Engineer: The target is an ATP-grasp domain-containing protein from Actinomycetes, and its site mixes exposed hydrophobic side chains with acidic ones. How does a binder cover the greasy patches without stranding the charges?

The target sequence is MTATLLFCCDPLSLRKVDEHFTEQAESARAAGATVALLDHDALLTGDIDAAVRRVARDSRGLWYRGWMIPAQRYRELAQALSSRGCSLAVSPDEYASAHELPGWYPSFEELTPRTIWSATRPGEIPDESVLAQLVVPLRDGAGIVKDYVKSRKHEWDTACFIPDLRDSENLRRVVEKFVELQGDFLTGGLVVREFEDFTDRAGGPASEARV

The starting minibinder is GRKFTEEQQERFLNLVYAAAYNGDFGDFDDFDDFDDYEAVRAFYMKARPYLSLSQAIELIELKNDYLKSIR

Co-folded model of the target and the binder:
């Protein structure tokens, strides 16, 4: 069964992938996956039928790869897709839980690059010693920061990428900017993940293909 | 194309400040008037990564209102 990824369409050209995700979509197609398109603007504004109009009927196991979706809108998306014979690989309950789960949920260690997380209220910045302790289990080297849903990949050098997890001053500076940029929409808590490949860092802004 | 109302222009300019604050003011200093499709599109595509969810919804609503106004 070929994997199908659901990307956001360009908000002004609904048959094209949003340019922020085109590299990921091209990589997915090269790997043999099918690309489906979601009108994310329509979804956020409650026009759910318009949001799913271009998803082929009977598309199953869709992996959503796009802008953040509030839990309520994700449930509405799943319901509308279901009426078209489609399904999301991540259920609405799983999606909502991923936004709210604390860092003690151990099954993530087996399924993803090594990842550490801490529950954080919007606007709270863990102090430098707390962050340094948080990343002790991670491999020496580079990392990325995100919340439970989203990274700030377009602010790669200032709010996402950490060249050296053991440089605690820089770690705090990147985390501080990330938390500031997320504001009230920081979801669940702070996540720090190992980054395994330095070649993309030298090329400029972050690649959307990183996991 | 058609101009936004003064109120709609103000709402766009507030989003320019929000995107610049979250990103880099130098990247957004050329967005000071939203009179045509190209200006709206250029701002939308550049600003979207820097906006909070509520700011993004505001941008989407303004973009949709613009598209309706030029029909």

Analyst: Every structure and binding outcome here comes from computation rather than experiment. Each step alters the parent, meaning the best binder so far.

Engineer: How would binding shift with glutamate in place of Ile57?

Analyst: It would likely weaken sharply. Ile57, on helix 3, rests against the target's Leu44, whereas the variant has no reliable pose. A carboxylate is presumably a poor partner for leucine.

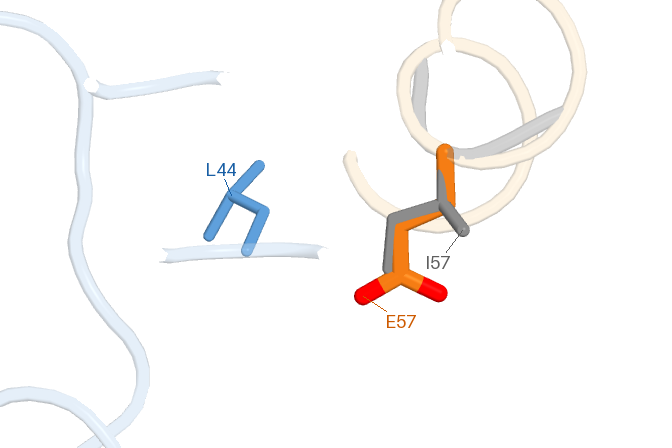
Glutamate in place of Ile57 beside target Leu44, with the old side chain gray, the new one orange and the target blue. Only one of the repeated predictions is pictured each time, with dashes for its possible hydrogen bonds; the text follows the consensus of the predictions, so the two can differ.

Engineer: Does arginine in place of Tyr21 retain, exceed or fall short of the parent's binding?

Analyst: It is predicted to fall short. The binder repositions, but neither residue at this helix 1 position holds a target contact, so the cause is unclear.

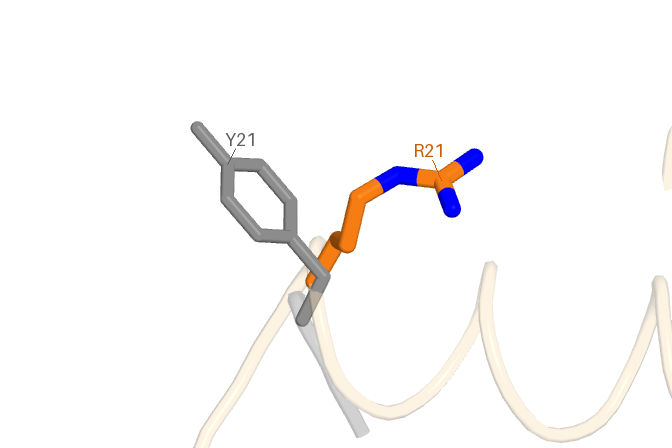
Arginine in place of Tyr21, with no target residue close enough to draw.

Engineer: Is the binder tighter or looser with tryptophan in place of Leu53?

Analyst: Much looser, as modelled. Leu53, on helix 3, nestles among the target's Leu44, Met68 and Pro70. Tryptophan leaves no credible pose, suggesting that its double ring is too bulky for this patch.

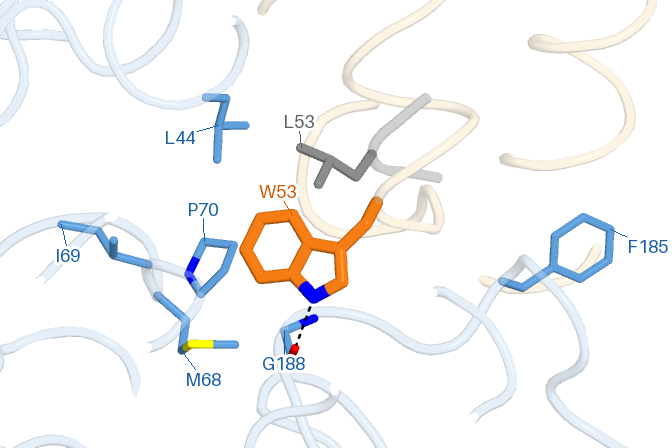
Tryptophan in place of Leu53, with target residues including Leu44, Met68 and Pro70.

Engineer: What does phenylalanine in place of Leu67 do to binding?

Analyst: It erodes predicted binding. Leu67, on helix 3, meets the target's Leu12, and with phenylalanine the placement becomes uncertain. A flat ring may fit there less well than a branched chain.

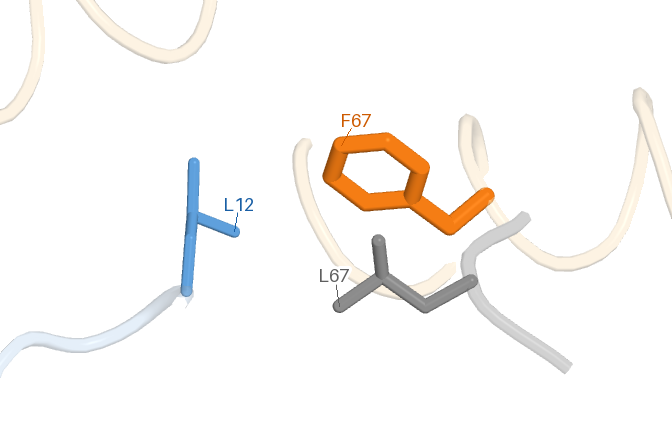
Phenylalanine in place of Leu67, beside target Leu12.

Engineer: How would binding respond to glutamine in place of Tyr50?

Analyst: It would probably strengthen, and this variant becomes the parent. The pose changes, yet neither side chain at this helix 2 position steadily touches the target, so contacts don't explain the gain.

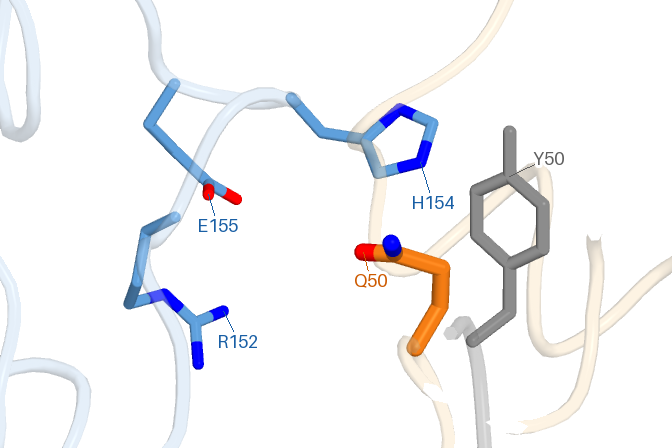
Glutamine in place of Tyr50, with target Arg152, His154 and Glu155.

Engineer: Take glycine in place of Asn22, aspartate in place of Ile60, tryptophan in place of Lys63 and isoleucine in place of Leu67. How does that measure against the parent?

Analyst: It falls far short in the prediction, with no dependable pose. Asn22, on helix 1, has no steady partner. On helix 3, Ile60 covers target Asp41, Leu44 and Thr45, Lys63 forms a salt bridge with that Asp41, and both Lys63 and Leu67 touch target Leu12. Adding an acid near Asp41 while removing its positive partner could be costly, though this step cannot apportion blame.

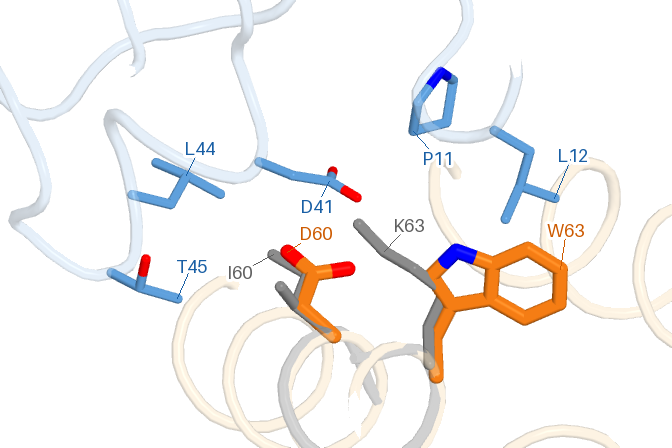
Tryptophan in place of Lys63 and aspartate in place of Ile60, with target Pro11, Leu12, Asp41, Leu44 and Thr45.

Engineer: Tighter or looser with isoleucine in place of Met45?

Analyst: Looser, by prediction. Met45, on helix 2, spans target Pro11 and Glu19, while isoleucine reaches only Pro11. The binder also moves, and its Ile57 leaves target Leu44. Methionine's longer, flexible chain seems to fit better.

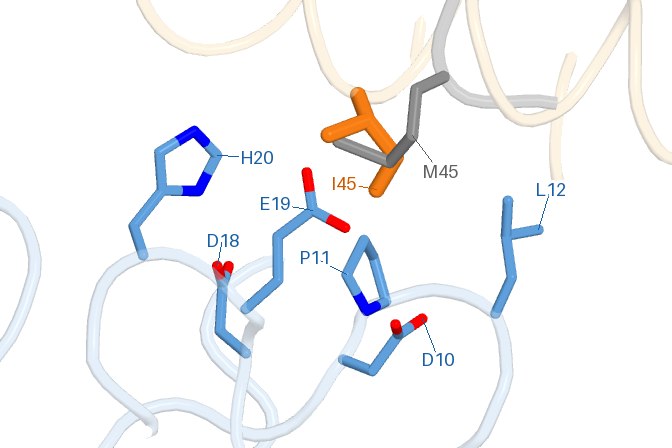
Isoleucine in place of Met45, with target residues including Pro11 and Glu19.

Engineer: Briefly, how does aspartate in place of Ser52 affect binding?

Analyst: It leaves computed binding about as is, so the parent stays. Despite a changed pose, this loop position has no lasting target contact before or after.

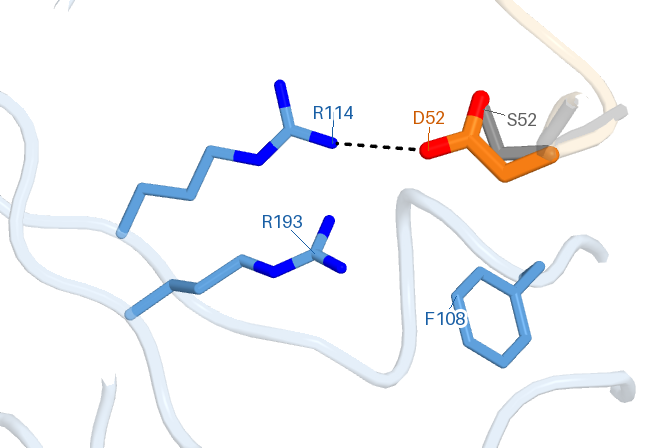
Aspartate in place of Ser52, with target Phe108, Arg114 and Arg193.

Engineer: How would binding shift with phenylalanine in place of Tyr21?

Analyst: It is expected to stay much the same. Tyrosine has no steady contact, whereas in a rearranged pose phenylalanine meets target Arg114 and Val191, and the binder's Phe28 meets target Val149. Those contacts lie outside the original site and bring no clear advantage, so tyrosine stays.

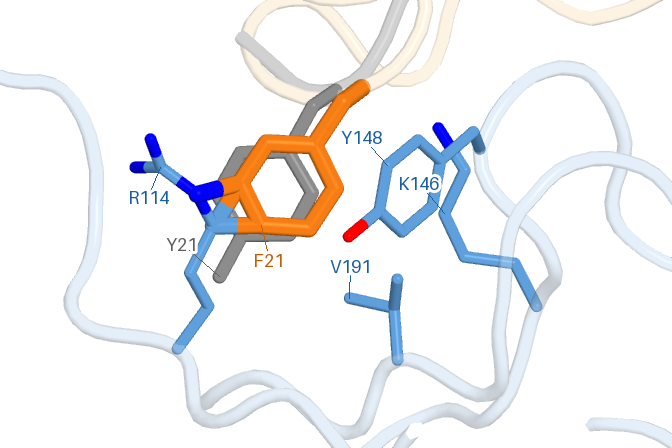
Phenylalanine in place of Tyr21, with target Arg114, Lys146, Tyr148 and Val191.

Engineer: Does asparagine in place of Arg41 match, exceed or fall short of the parent?

Analyst: Its predicted binding falls far short. The binder's Arg41, on helix 2, forms a salt bridge with target Asp10 and lies against target Leu12. Asparagine yields no reliable pose, plausibly because it lacks both charge and reach.

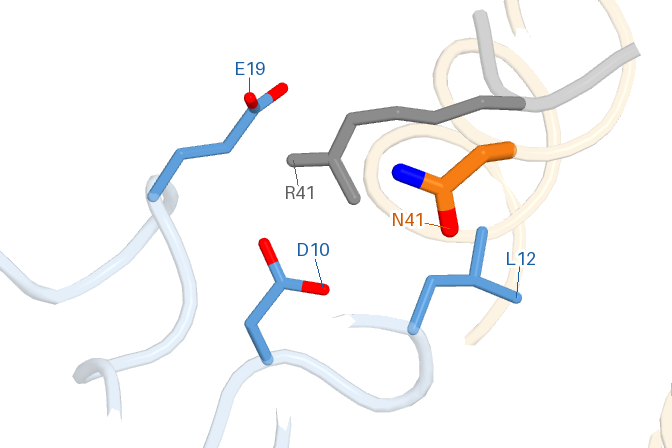
Asparagine in place of Arg41, with target Asp10, Leu12 and Glu19.

Engineer: Is the binder tighter or looser with phenylalanine in place of Arg41?

Analyst: Far looser in the model, with no convincing placement. A ring could in principle cover target Leu12, but it cannot replace the charge pairing with target Asp10.

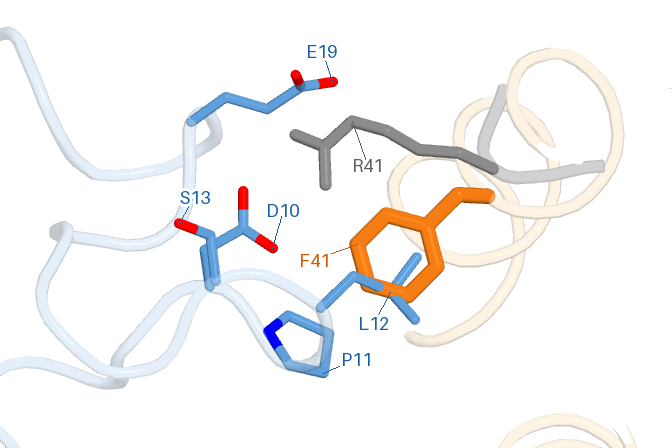
Phenylalanine in place of Arg41, with target residues including Asp10 and Leu12.

Engineer: What does lysine in place of Arg41 do?

Analyst: It erodes predicted binding, though less severely. In a shifted pose, lysine keeps the contact with target Leu12 but loses the bridge to target Asp10. All three replacements suggest that arginine's forked, charged tip and long reach matter together.

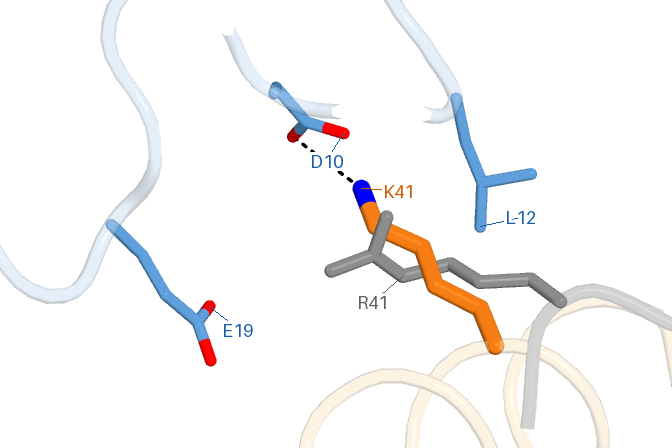
Lysine in place of Arg41, with target Asp10, Leu12 and Glu19.

Engineer: How would binding change with isoleucine in place of Tyr37?

Analyst: It would likely weaken greatly. Tyr37, on helix 2, only grazes target Leu12. Isoleucine holds no contact, the pose moves, and the binder's Ile57 loses target Leu44. The tyrosine may help position the helices, since its own contact seems too slight to explain the drop.

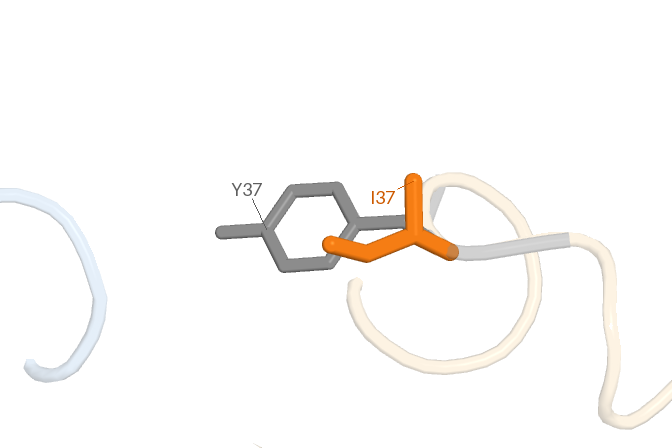
Isoleucine in place of Tyr37, with no target residue close enough to draw.

Engineer: Does tryptophan in place of Lys63, alone, retain, exceed or fall short of the parent's binding?

Analyst: It is predicted to fall far short. Lysine offers its hydrocarbon stem to target Leu12 and its charge to target Asp41. Tryptophan, bulky and neutral, gives no trustworthy pose. This substitution could account for the earlier combination's decline, though that doesn't clear its companions.

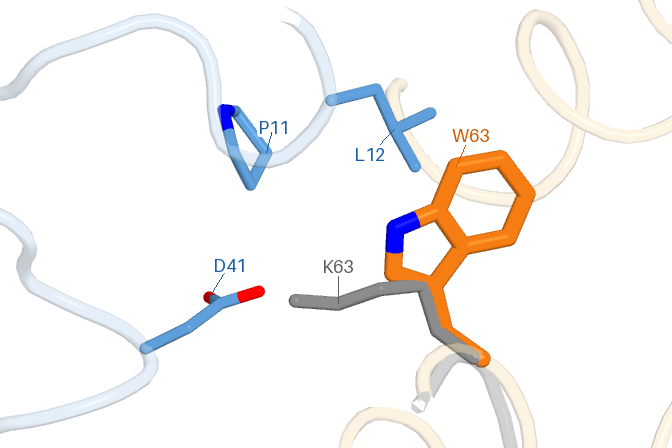
Tryptophan in place of Lys63, with target Pro11, Leu12 and Asp41.

Engineer: Consider arginine in place of Tyr21, asparagine in place of Asp24, aspartate in place of Ser52 and glutamine in place of Ala56. Tighter or looser?

Analyst: Tighter, as modelled, and all four pass into the new parent. The pose adjusts, and Gln56 on helix 3 brushes target Leu44, where alanine has no steady contact. Position 21 and loop positions 24 and 52 still lack lasting partners. Singly, on earlier parents, Arg21 is unfavorable and Asp52 neutral, so the gain may come from the other two or from the combination.

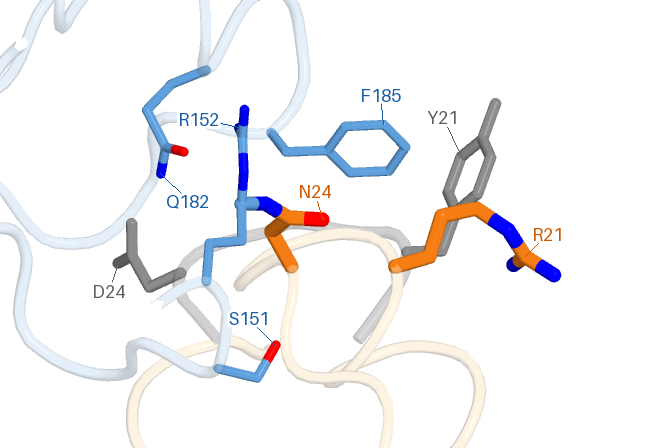
Arginine in place of Tyr21 and asparagine in place of Asp24, with target Ser151, Arg152, Gln182 and Phe185.

Engineer: What happens with tyrosine in place of Arg21, glutamine in place of Met45, serine in place of Glu61 and phenylalanine in place of Lys63?

Analyst: Predicted binding erodes badly, and no reliable pose remains. In the parent, Arg21 has no steady partner and Glu61, on helix 3, skims target Thr45. Met45 covers target Pro11 and Glu19, while Lys63 engages target Leu12 and Asp41. Losing that lysine is a reasonable suspect, given the tryptophan result, but it isn't isolated here.

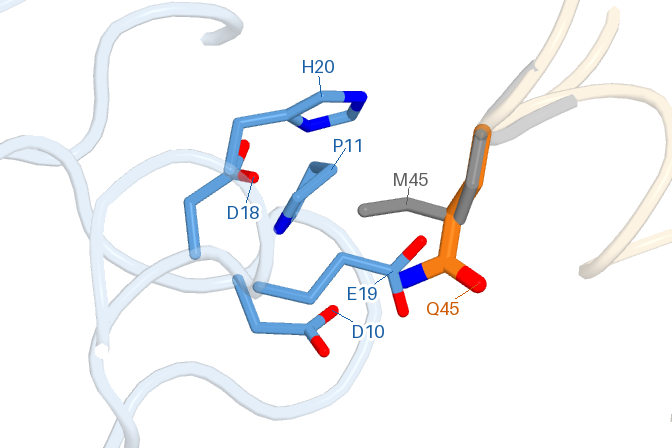
Glutamine in place of Met45, with target Asp10, Pro11, Asp18, Glu19 and His20.

Engineer: How would binding shift with proline in place of Gly23?

Analyst: It is expected to stay about level, so the parent stands. Proline restricts the backbone and the pose moves, but this helix 1 position has no steady target contact either way.

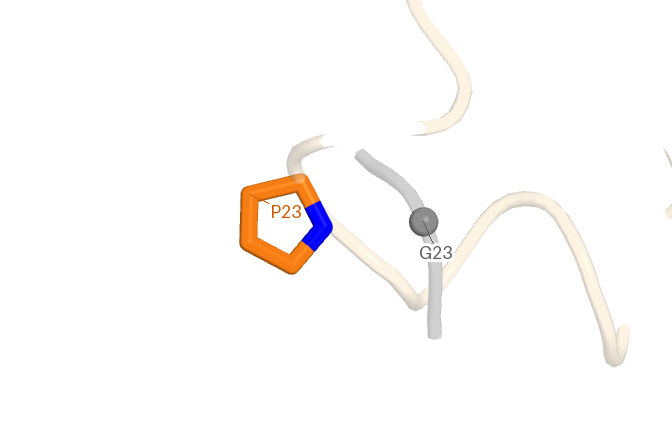
Proline in place of Gly23, with no target residue close enough to draw.

Engineer: Take tyrosine in place of Arg21, serine in place of Asn22, lysine in place of Phe25 and glutamine in place of Met45. Does that match, exceed or fall short of the parent?

Analyst: Its computed binding falls far short. Position 21 and loop position 25 have no stable contacts before or after, and Ser22 loses asparagine's light touch on target Phe185. In the altered pose, Gln45 keeps target Glu19 and gains packing and hydrogen bonds with target His20, but gives up target Pro11. The binder's Tyr37 also settles against target Leu12. Uncovering the proline may outweigh these additions, or losing Phe25 may disturb the binder's fold; the effects can't be separated.

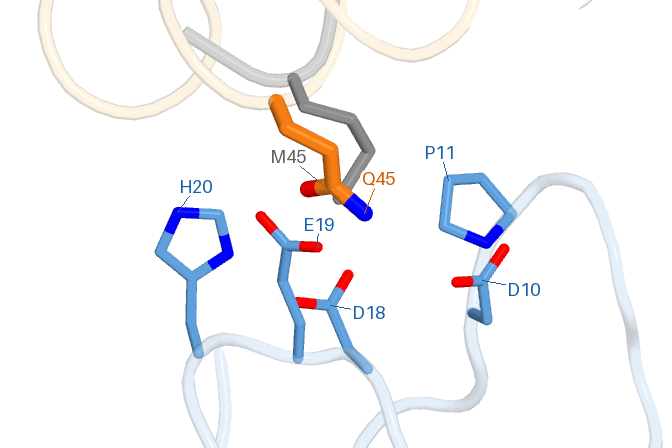
Glutamine in place of Met45 in the variant's pose, with target residues including Pro11, Glu19 and His20.

Engineer: Which design comes out best overall?

Analyst: The one carrying Arg21, Asn24, Gln50, Asp52 and Gln56. Its predicted binding is far better than the starting design's, and its interface is modelled with confidence.

Its sequence is GRKFTEEQQERFLNLVYAAARNGNFGDFDDFDDFDDYEAVRAFYMKARPQLDLSQQIELIELKNDYLKSIR

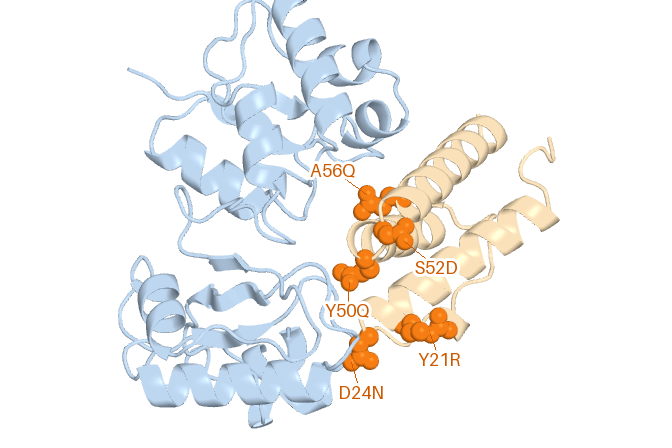
The whole final complex, with the target pale blue, the binder pale orange and side chains that differ from the start as orange spheres.

Engineer: So what does this target want from a binder?

Analyst: The predictions favor long, positive side chains that pair with its acids while covering its Leu12: binder Arg41 for target Asp10, and binder Lys63 for target Asp41. That same Asp41 takes a hydrogen bond from binder Tyr44 and a salt bridge from binder Arg48, which also hydrogen-bonds to target His40.

Around these, they favor moderately sized hydrophobic residues. The binder's Met45 lies on target Pro11 and Glu19, its Pro49 on target Trp67, its Leu53 on target Leu44 and Pro70, its Ile60 on target Asp41, Leu44 and Thr45, and its Leu67 on target Leu12.

On the binder, they argue against bulky rings at 41, 53, 63 and 67, an acid at 57, and isoleucine at 37 or 45. Even lysine is a poor stand-in for Arg41. The predicted gains come from keeping this core and varying positions with little or no direct contact, for reasons the contacts leave unexplained.